# Substitutions in a minibinder against an LprI-like protein

The target is the lysozyme inhibitor LprI-like N-terminal domain-containing protein from Pseudomonadota.

Target sequence: MKRSILAAVIAFSVSPVAADSVYDKCIKQSDGTNTAWGQCGGDWLKRADNKLNAAWKKVYGGADGQTKTDLLAEQRLWNSYKESSCNFYANGDWGREGQVLHYPGCRASVIEARTKQLQEYDSFSPGP

Starting binder sequence: MTEAEILQEQKYQLLQRKRQEMRQADPDDPEARRRIRKEYRGRFDIMFDLVDAAVAADKAEAARQ

Here is the predicted structure of the unmutated complex.
């Protein structure tokens, strides 16, 4: 039986900032301006936030006692990290590409990764 | 097809070309992706300016209607 060791070699196919088909369509259909591409990124971030909030409600709403306290403390620390994440792309050193493309894609990826963590937490929760 | 539409398509294709080069970059060469990012940053700065100017010109022409 051959081992799937090669499947564990995850080439970073996280291509640039675009892992979202709604975002790609927004970019392609826009007038191409800085503002329009920036709006596409902002819309992606809003959708990522909505999915995070849904995952949070499930795991937090199903928790009680010390688990609920610890989850809330963790989420507050994560939110502080998220608010600082990726800001370097928007600091001017990376040009308009940084501000318009790298920043929203980077932040959306941070939010999407947290959403997966919360969903994994929920999958380990014992039922009622 | 207007000048703005042609430039928008060229800018979109520039993005797709960069994505392809990033996918093909040697994962064992840490400088390969940095060189690609540096090269494309200048190209994007130009294309952002050209598209914005062409769209602004189209809006100015439409306002004279």
């Amino acid at each position: 039986m051959k081992r799937s060791i090669l499947a564990a070699v995850i080439a970073f196919s996280v291509s640039p900032v675009a892992a979202d088909s709604v975002y790609d369509k927004c970019i392609k259909q826009s007038d191409g301006t800085n503002t329009a591409w920036g709006q596409c990124g902002g819309d992606w971030l809003k959708r990522a936030d909505n999915k995070l909030n849904a995952a949070w409600k499930k795991v937090y709403g199903g928790a009680d006692g010390q688990t609920k306290t610890d989850l809330l403390a963790e989420q507050r620390l994560w939110n502080s990290y998220k608010e600082s994440s990726c800001n370097f792309y928007a600091n001017g050193d990376w040009g308009r590409e940084g501000q318009v493309l790298h920043y929203p894609g980077c932040r959306a990826s941070v939010i999407e990764a947290r959403t997966k963590q919360l969903q994994e937490y929920d999958s380990f929760s014992p039922g009622p | 097809m207007t000048e703005a539409e042609i430039l928008q398509e060229q800018k979109y294709q520039l993005l797709q070309r960069k994505r392809q080069e990033m996918r093909q970059a040697d994962p064992d060469d840490p400088e390969a992706r940095r060189r690609i990012r540096k090269e494309y940053r200048g190209r994007f700065d130009i294309m952002f300016d050209l598209v914005d100017a062409a769209v602004a010109a189209d809006k100015a022409e439409a306002a004279r209607q």

All structures and outcomes here are computed predictions rather than measurements, and real binding may differ.

## Candidate 1: Phe48 to Ser

Changing Phe48 to Ser in the binder's second helix is computed to be unfavorable. In the parent sequence, the best design so far, the phenyl ring lies against target Asn34, Trp37, Arg96 and Val100. With serine, the binder has no reliable placement on the target. A small polar side chain probably cannot cover the nonpolar surface that the ring buries. Phe48 stays.

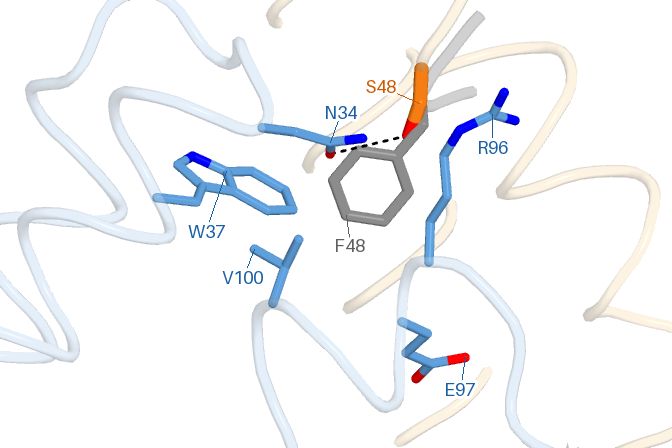
Binder Phe48 to Ser beside target Asn34, Trp37, Arg96 and Val100, with the old side chain in gray, the new one in orange and target residues in blue. Only one of the repeated predictions is pictured each time, with dashes for its possible hydrogen bonds; some don't hold up in repeat predictions, and the text doesn't count them.

## Candidate 2: Lys11 to Glu, Asp49 to Glu, Val55 to Ile

With Lys11 to Glu, Asp49 to Glu and Val55 to Ile, predicted affinity is much lower. Lys11, in the binder's first helix, normally rests on target Trp37 and hydrogen bonds to the backbone of target Gly32. In the second helix, Asp49 forms a salt bridge with target Arg96, and Val55 touches target Asp31 and Thr33.

The new complex is too uncertain to show what replaces these contacts. The charge reversal at position 11 is a plausible cause, since glutamate cannot donate lysine's hydrogen bond, but the two milder substitutions may contribute. None is kept.

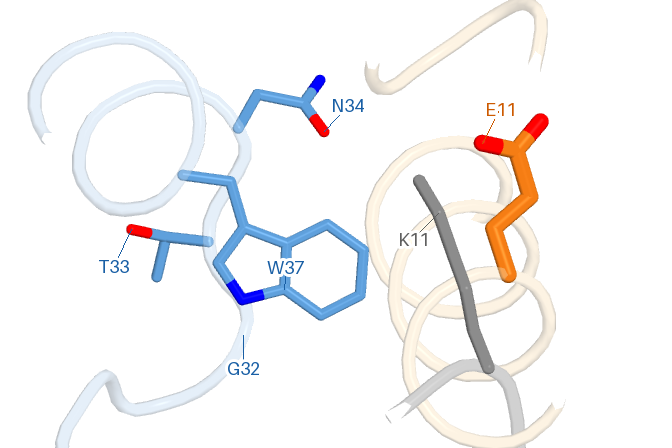
Binder Lys11 to Glu near target Gly32, Thr33, Asn34 and Trp37.

## Candidate 3: Lys11 to Gln, Phe44 to Met, Phe48 to Arg

The combination of Lys11 to Gln, Phe44 to Met and Phe48 to Arg is far inferior by the score. All three original side chains meet target Trp37, and Phe44, a helical turn from Phe48, also reaches target Glu97 and Leu101. No dependable binding geometry emerges for the candidate. Removing two rings and putting a charge in place of one likely disrupts the packing around the tryptophan, although the individual effects cannot be separated. The parent sequence stands.

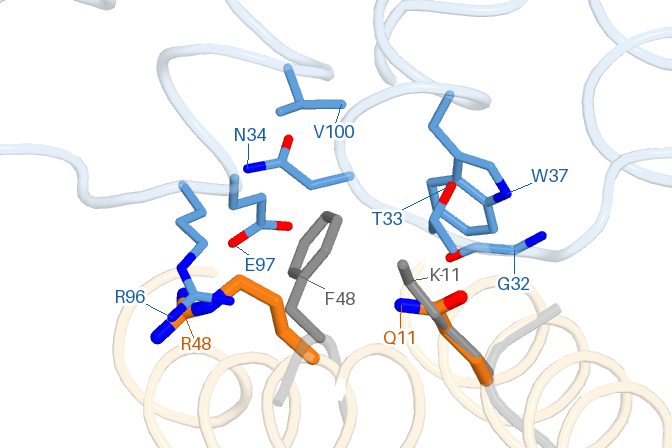
Binder Phe48 to Arg and Lys11 to Gln, laid onto the parent's pose, with target Gly32, Trp37, Arg96 and Val100.

## Candidate 4: Arg41 to Lys

Arg41 to Lys leaves predicted affinity about the same. From the second helix, arginine hydrogen bonds to the backbone of target Asp93 and leans on target Trp94. Lysine keeps the positive charge but only grazes target Glu97, which suggests that arginine's particular contacts are dispensable. The substitution is not adopted.

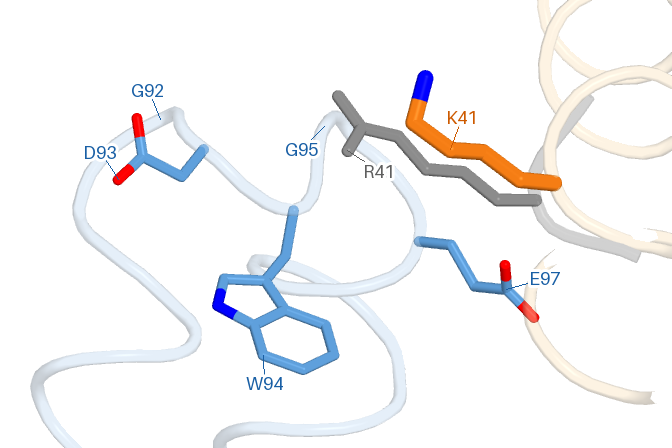
Binder Arg41 to Lys alongside target Asp93, Trp94 and Glu97.

## Candidate 5: Phe44 to Asp

The substitution Phe44 to Asp is computed to be roughly neutral. The ring's contacts with target Trp37, Glu97 and Leu101 give way to a carboxylate near Glu97, a pairing that would ordinarily repel.

Other contacts shift too. Binder Leu15 reaches target Glu97, binder Asp45 hydrogen bonds to the backbone of target Arg96, and binder Gln8 moves its hydrogen bond from the backbone of target Lys28 to that of Asp31. Binder Arg19 and Arg41 lose their links to target Asp24 and Asp93, respectively. This rearrangement may offset the missing ring. The parent sequence retains Phe44.

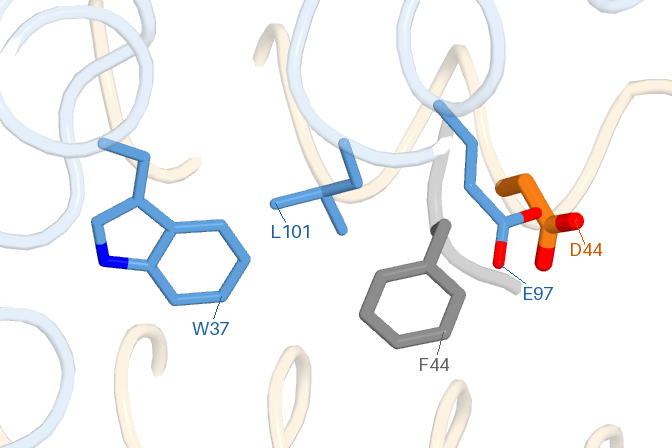
Binder Phe44 to Asp with target Trp37, Glu97 and Leu101.

## Candidate 6: Gln8 to Leu, Arg41 to Gln, Phe48 to Tyr

Predicted affinity is lower for Gln8 to Leu, Arg41 to Gln and Phe48 to Tyr together. In the parent's first helix, Gln8 hydrogen bonds to the backbone of target Lys28 and touches target Asp31. Leucine's side chain cannot form that bond, glutamine at 41 removes a positive charge near target Asp93, and tyrosine adds a hydroxyl to a closely packed ring. Any of these could matter, and the candidate's placement is too doubtful to tell which. All three are discarded.

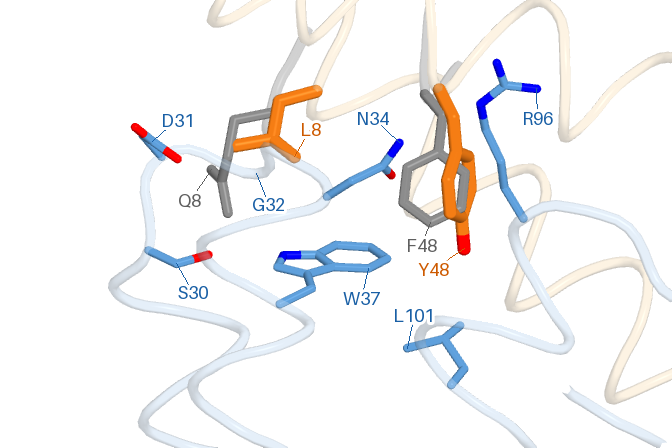
Binder Phe48 to Tyr and Gln8 to Leu among target Asp31, Asn34, Trp37 and Arg96.

## Candidate 7: Gln20 to Glu, Asp26 to Gly, Ala57 to Arg

A candidate carrying Gln20 to Glu, Asp26 to Gly and Ala57 to Arg is superior by the score. The positions lie in the first helix, the connecting loop and the second helix, respectively, and none holds a persistent target contact before or after. Elsewhere, binder Arg37 now settles against target Trp94. An indirect effect on loop shape or helix stability is possible, but the contacts do not establish a cause. All three substitutions enter the parent sequence.

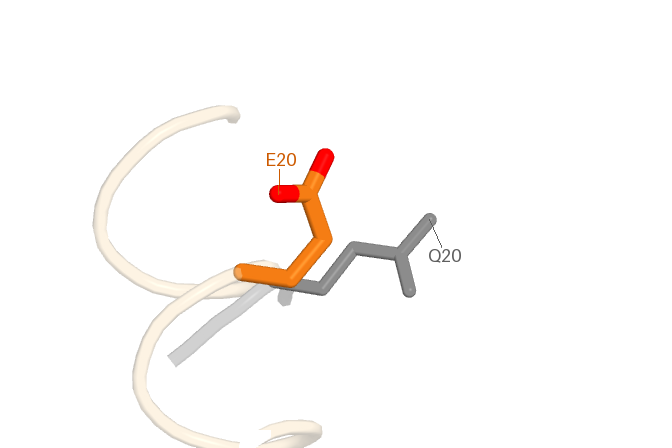
Binder Gln20 to Glu, with no target residue near enough to draw.

## Candidate 8: Arg41 to Lys

On the updated parent sequence, Arg41 to Lys makes little difference by the score. Arginine's hydrogen bond to the target Asp93 backbone and its contact with target Trp94 are replaced by a faint touch on Asp93. As in candidate 4, either positive side chain seems acceptable. Arg41 remains.

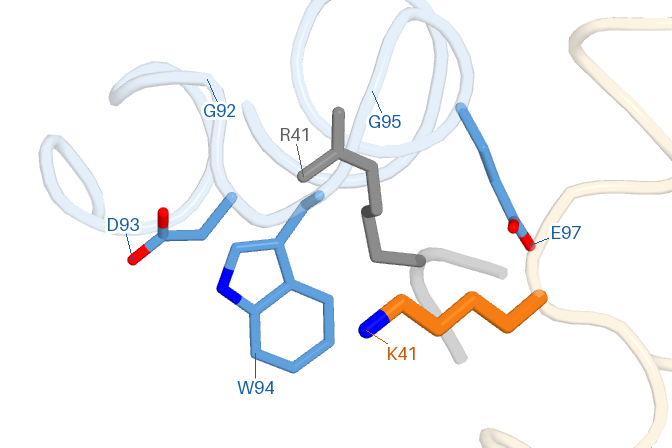
Binder Arg41 to Lys next to target Gly92, Asp93, Trp94 and Gly95.

## Candidate 9: Lys11 to Ala, Gln16 to Ser

Pairing Lys11 to Ala with Gln16 to Ser is computed to be strongly unfavorable. In the parent, Lys11 engages target Gly32 and Trp37, while Gln16, further along the first helix, hydrogen bonds to target Asp24. The shorter replacements probably cannot span these distances, and no trustworthy complex is predicted. Lys11 is again implicated, though it has not been changed alone. Neither substitution is carried forward.

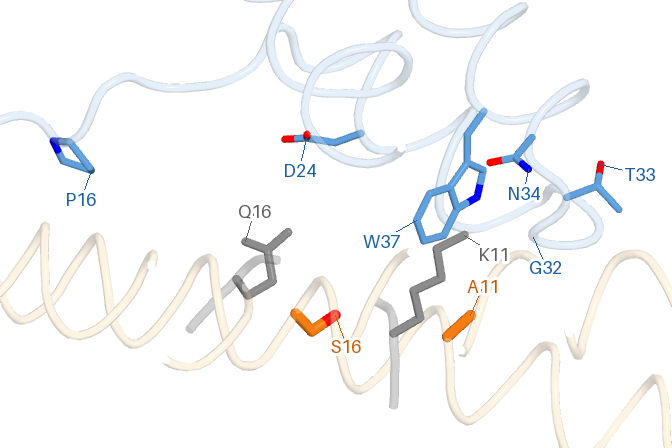
Binder Lys11 to Ala and Gln16 to Ser with target Asp24, Gly32 and Trp37.

## Candidate 10: Asp52 to Ser

Asp52 to Ser alone gives a much lower predicted affinity. This second-helix aspartate sits against target Thr33 and hydrogen bonds to the backbone of target Asn34, whereas serine makes no lasting target contact. A carboxylate suits an exposed backbone NH near the start of a helix, and serine likely lacks the reach and charge to stand in for it.

New contacts elsewhere, including binder Lys11 against target Gly32 and a bond from binder Asp45 to the target Arg96 backbone, do not compensate. Asp52 is retained.

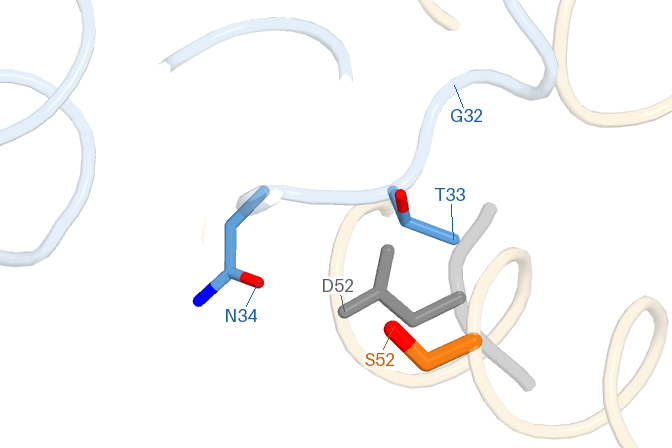
Binder Asp52 to Ser beside target Gly32, Thr33 and Asn34.

## Candidate 11: Gln8 to Ile, Arg41 to Glu, Phe44 to Arg

Together, Gln8 to Ile, Arg41 to Glu and Phe44 to Arg are far inferior by the score. Isoleucine cannot reproduce the hydrogen bonds from Gln8 to the backbone of target Lys28 and Ser30. Glutamate would bring negative charge toward target Asp93, and arginine would put a long charged group where Phe44 meets target Trp37 and Leu101. These are only possible causes, because the binder's position is unresolved. The parent sequence is unchanged.

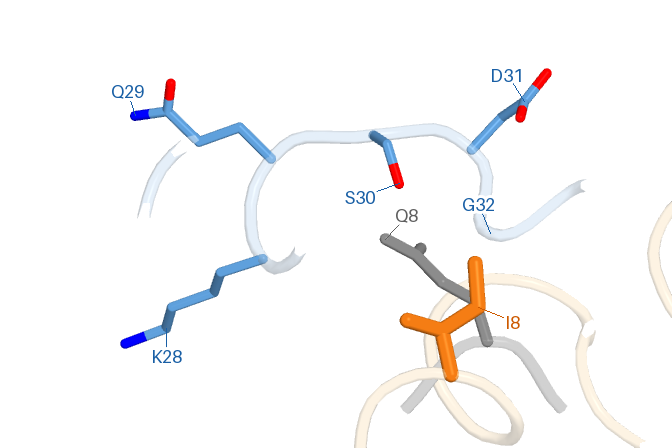
Binder Gln8 to Ile, superimposed on the parent's pose, near target Lys28, Ser30 and Asp31.

## Candidate 12: Lys11 to Tyr, Arg23 to Pro, Phe44 to Met

Predicted affinity falls steeply with Lys11 to Tyr, Arg23 to Pro and Phe44 to Met. Lys11 and Phe44 both border target Trp37 in the parent, while Arg23 only brushes target Pro16. The candidate yields no credible arrangement to inspect. Tyrosine may fit poorly where lysine reaches target Gly32, and proline, lacking a backbone NH, may distort the first helix. The set is dropped.

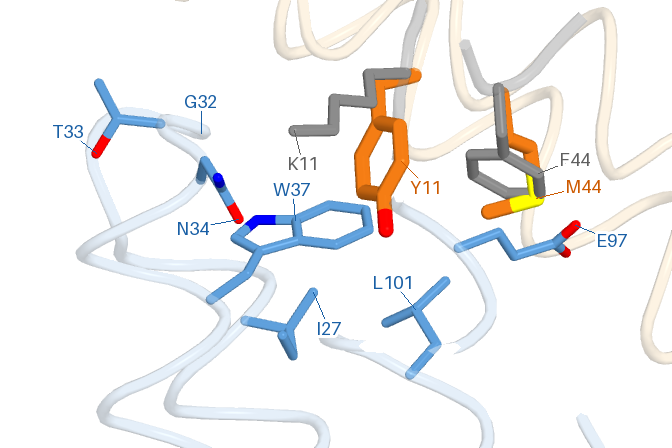
Binder Lys11 to Tyr and Phe44 to Met, overlaid on the parent's pose, with target Gly32, Trp37, Glu97 and Leu101.

## Candidate 13: Arg37 to Asn, Phe44 to Arg, Val51 to Ala

The second-helix substitutions Arg37 to Asn, Phe44 to Arg and Val51 to Ala are computed to be highly unfavorable. Arg37 originally covers target Trp94, and Val51 fits against target Gly32, so shortening them may loosen both contacts. Arginine at 44 may also suit target Trp37 and Leu101 poorly, although the tolerated aspartate argues against blaming loss of the ring alone. The new contacts cannot be assigned with confidence, and the parent sequence stays.

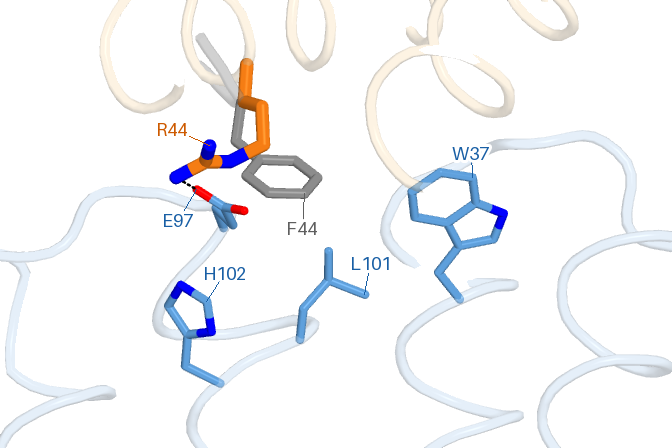
Binder Phe44 to Arg near target Trp37, Glu97, Leu101 and His102.

## Candidate 14: Gln8 to Thr, Arg41 to Lys, Phe44 to Leu

With Gln8 to Thr, Arg41 to Lys and Phe44 to Leu, predicted affinity is higher. Thr8 trades glutamine's hydrogen bonds for light contact with target Asp31, Gly32 and Trp37. Lys41 lies against target Asp93 and Gly95 without arginine's hydrogen bond. Leu44 keeps only a marginal contact with target Glu97.

Meanwhile, binder Leu15 gains target Glu97 and Leu101, both former partners of Phe44, and binder Asp45 bonds to the target Arg96 backbone. Binder Tyr12, Lys18 and Arg19 lose contacts with target Ile27, His102 and Asp24, respectively. A smaller residue at 44 may let the helices settle differently, since Leu15 and Asp45 also gain contacts in candidate 5. No single substitution can be credited, and all three join the parent sequence.

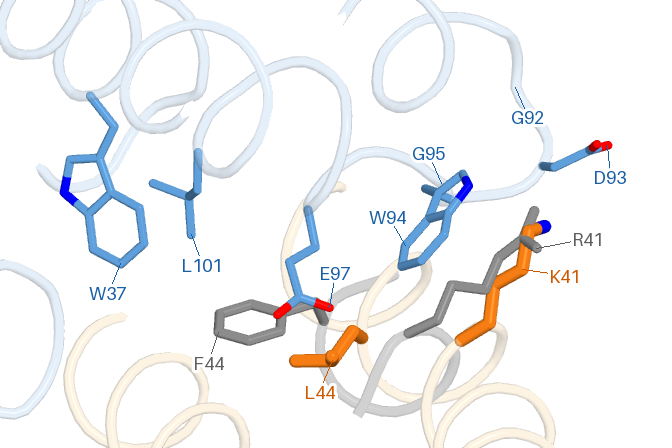
Binder Arg41 to Lys and Phe44 to Leu with target Trp37, Asp93, Gly95, Glu97 and Leu101.

## Candidate 15: Tyr12 to Val

Tyr12 to Val is superior by the score. Tyrosine at this first-helix position rests on target Lys28, whereas valine meets target Trp37. The compact nonpolar side chain probably extends the hydrophobic cover that binder Lys11, Leu15 and Phe48 give the tryptophan. As the sole substitution, it accounts for the computed gain, and Val12 is carried forward.

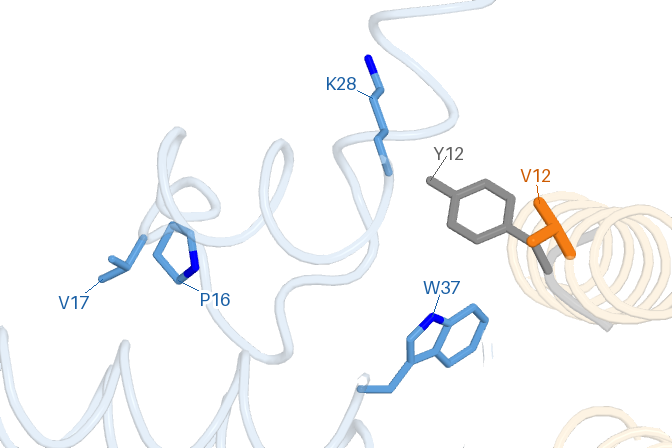
Binder Tyr12 to Val among target Pro16, Val17, Lys28 and Trp37.

## Candidate 16: Ala4 to Gly, Ile46 to Arg

Combining Ala4 to Gly in the first helix with Ile46 to Arg in the second is computed to be favorable. Neither position consistently touches the target in either form. Binder Thr8 makes firmer contact with target Gly32, and binder Lys41 leaves target Gly95, but these small shifts do not explain the result. Both substitutions are kept.

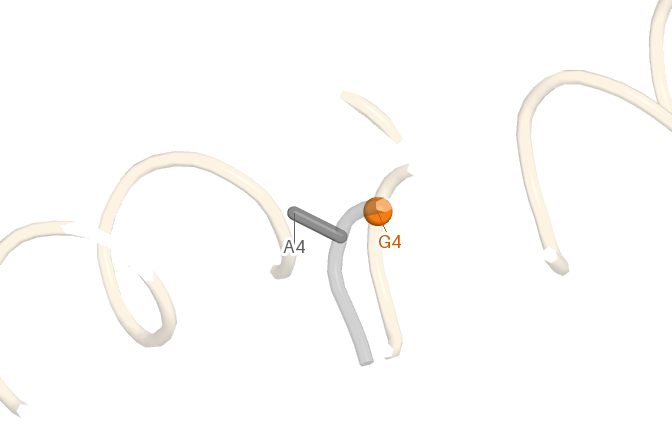
Binder Ala4 to Gly, with no target residue close enough to appear.

## The resulting design

Candidate 16 is the best design overall, with a confidently modelled interface and a predicted affinity far higher than that of the starting binder.

Final binder sequence: MTEGEILTEQKVQLLQRKREEMRQAGPDDPEARRRIRKEYKGRLDRMFDLVDAAVARDKAEAARQ

It differs from the start at Gly4, Thr8, Val12, Glu20, Gly26, Lys41, Leu44, Arg46 and Arg57.

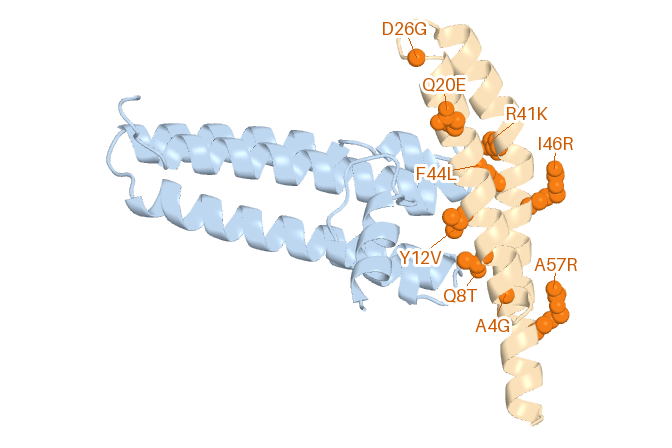
The whole final complex, with the target in pale blue, the binder in pale orange and side chains that differ from the start as orange spheres.

## What the predictions favor for this target

The predictions favor nonpolar packing around target Trp37, extending to Val100 and Leu101. The binder supplies it with phenylalanine at 48, compact valine at 12 and leucine at 15. Lysine at 11 both lies on the tryptophan and bonds to the target Gly32 backbone. Aspartate at 52 is the best-supported polar anchor, hydrogen bonding to target Asn34.

Complementary charges surround this center in the final model: binder Lys18 pairs with target Glu97, binder Asp45 and Asp49 with target Arg96, and binder Lys59 with target Asp31. None of these pairs is tested in isolation. Near target Asp93 and Trp94, either arginine or lysine serves at binder position 41. Position 44 needs no aromatic ring, and leucine there accompanies threonine at 8 in a favorable combination.

The clearest changes to avoid are shrinking Phe48 or Asp52 to serine. Every candidate that replaces Lys11, or puts methionine or arginine at 44, is also computed to be strongly unfavorable, though always in company with other substitutions.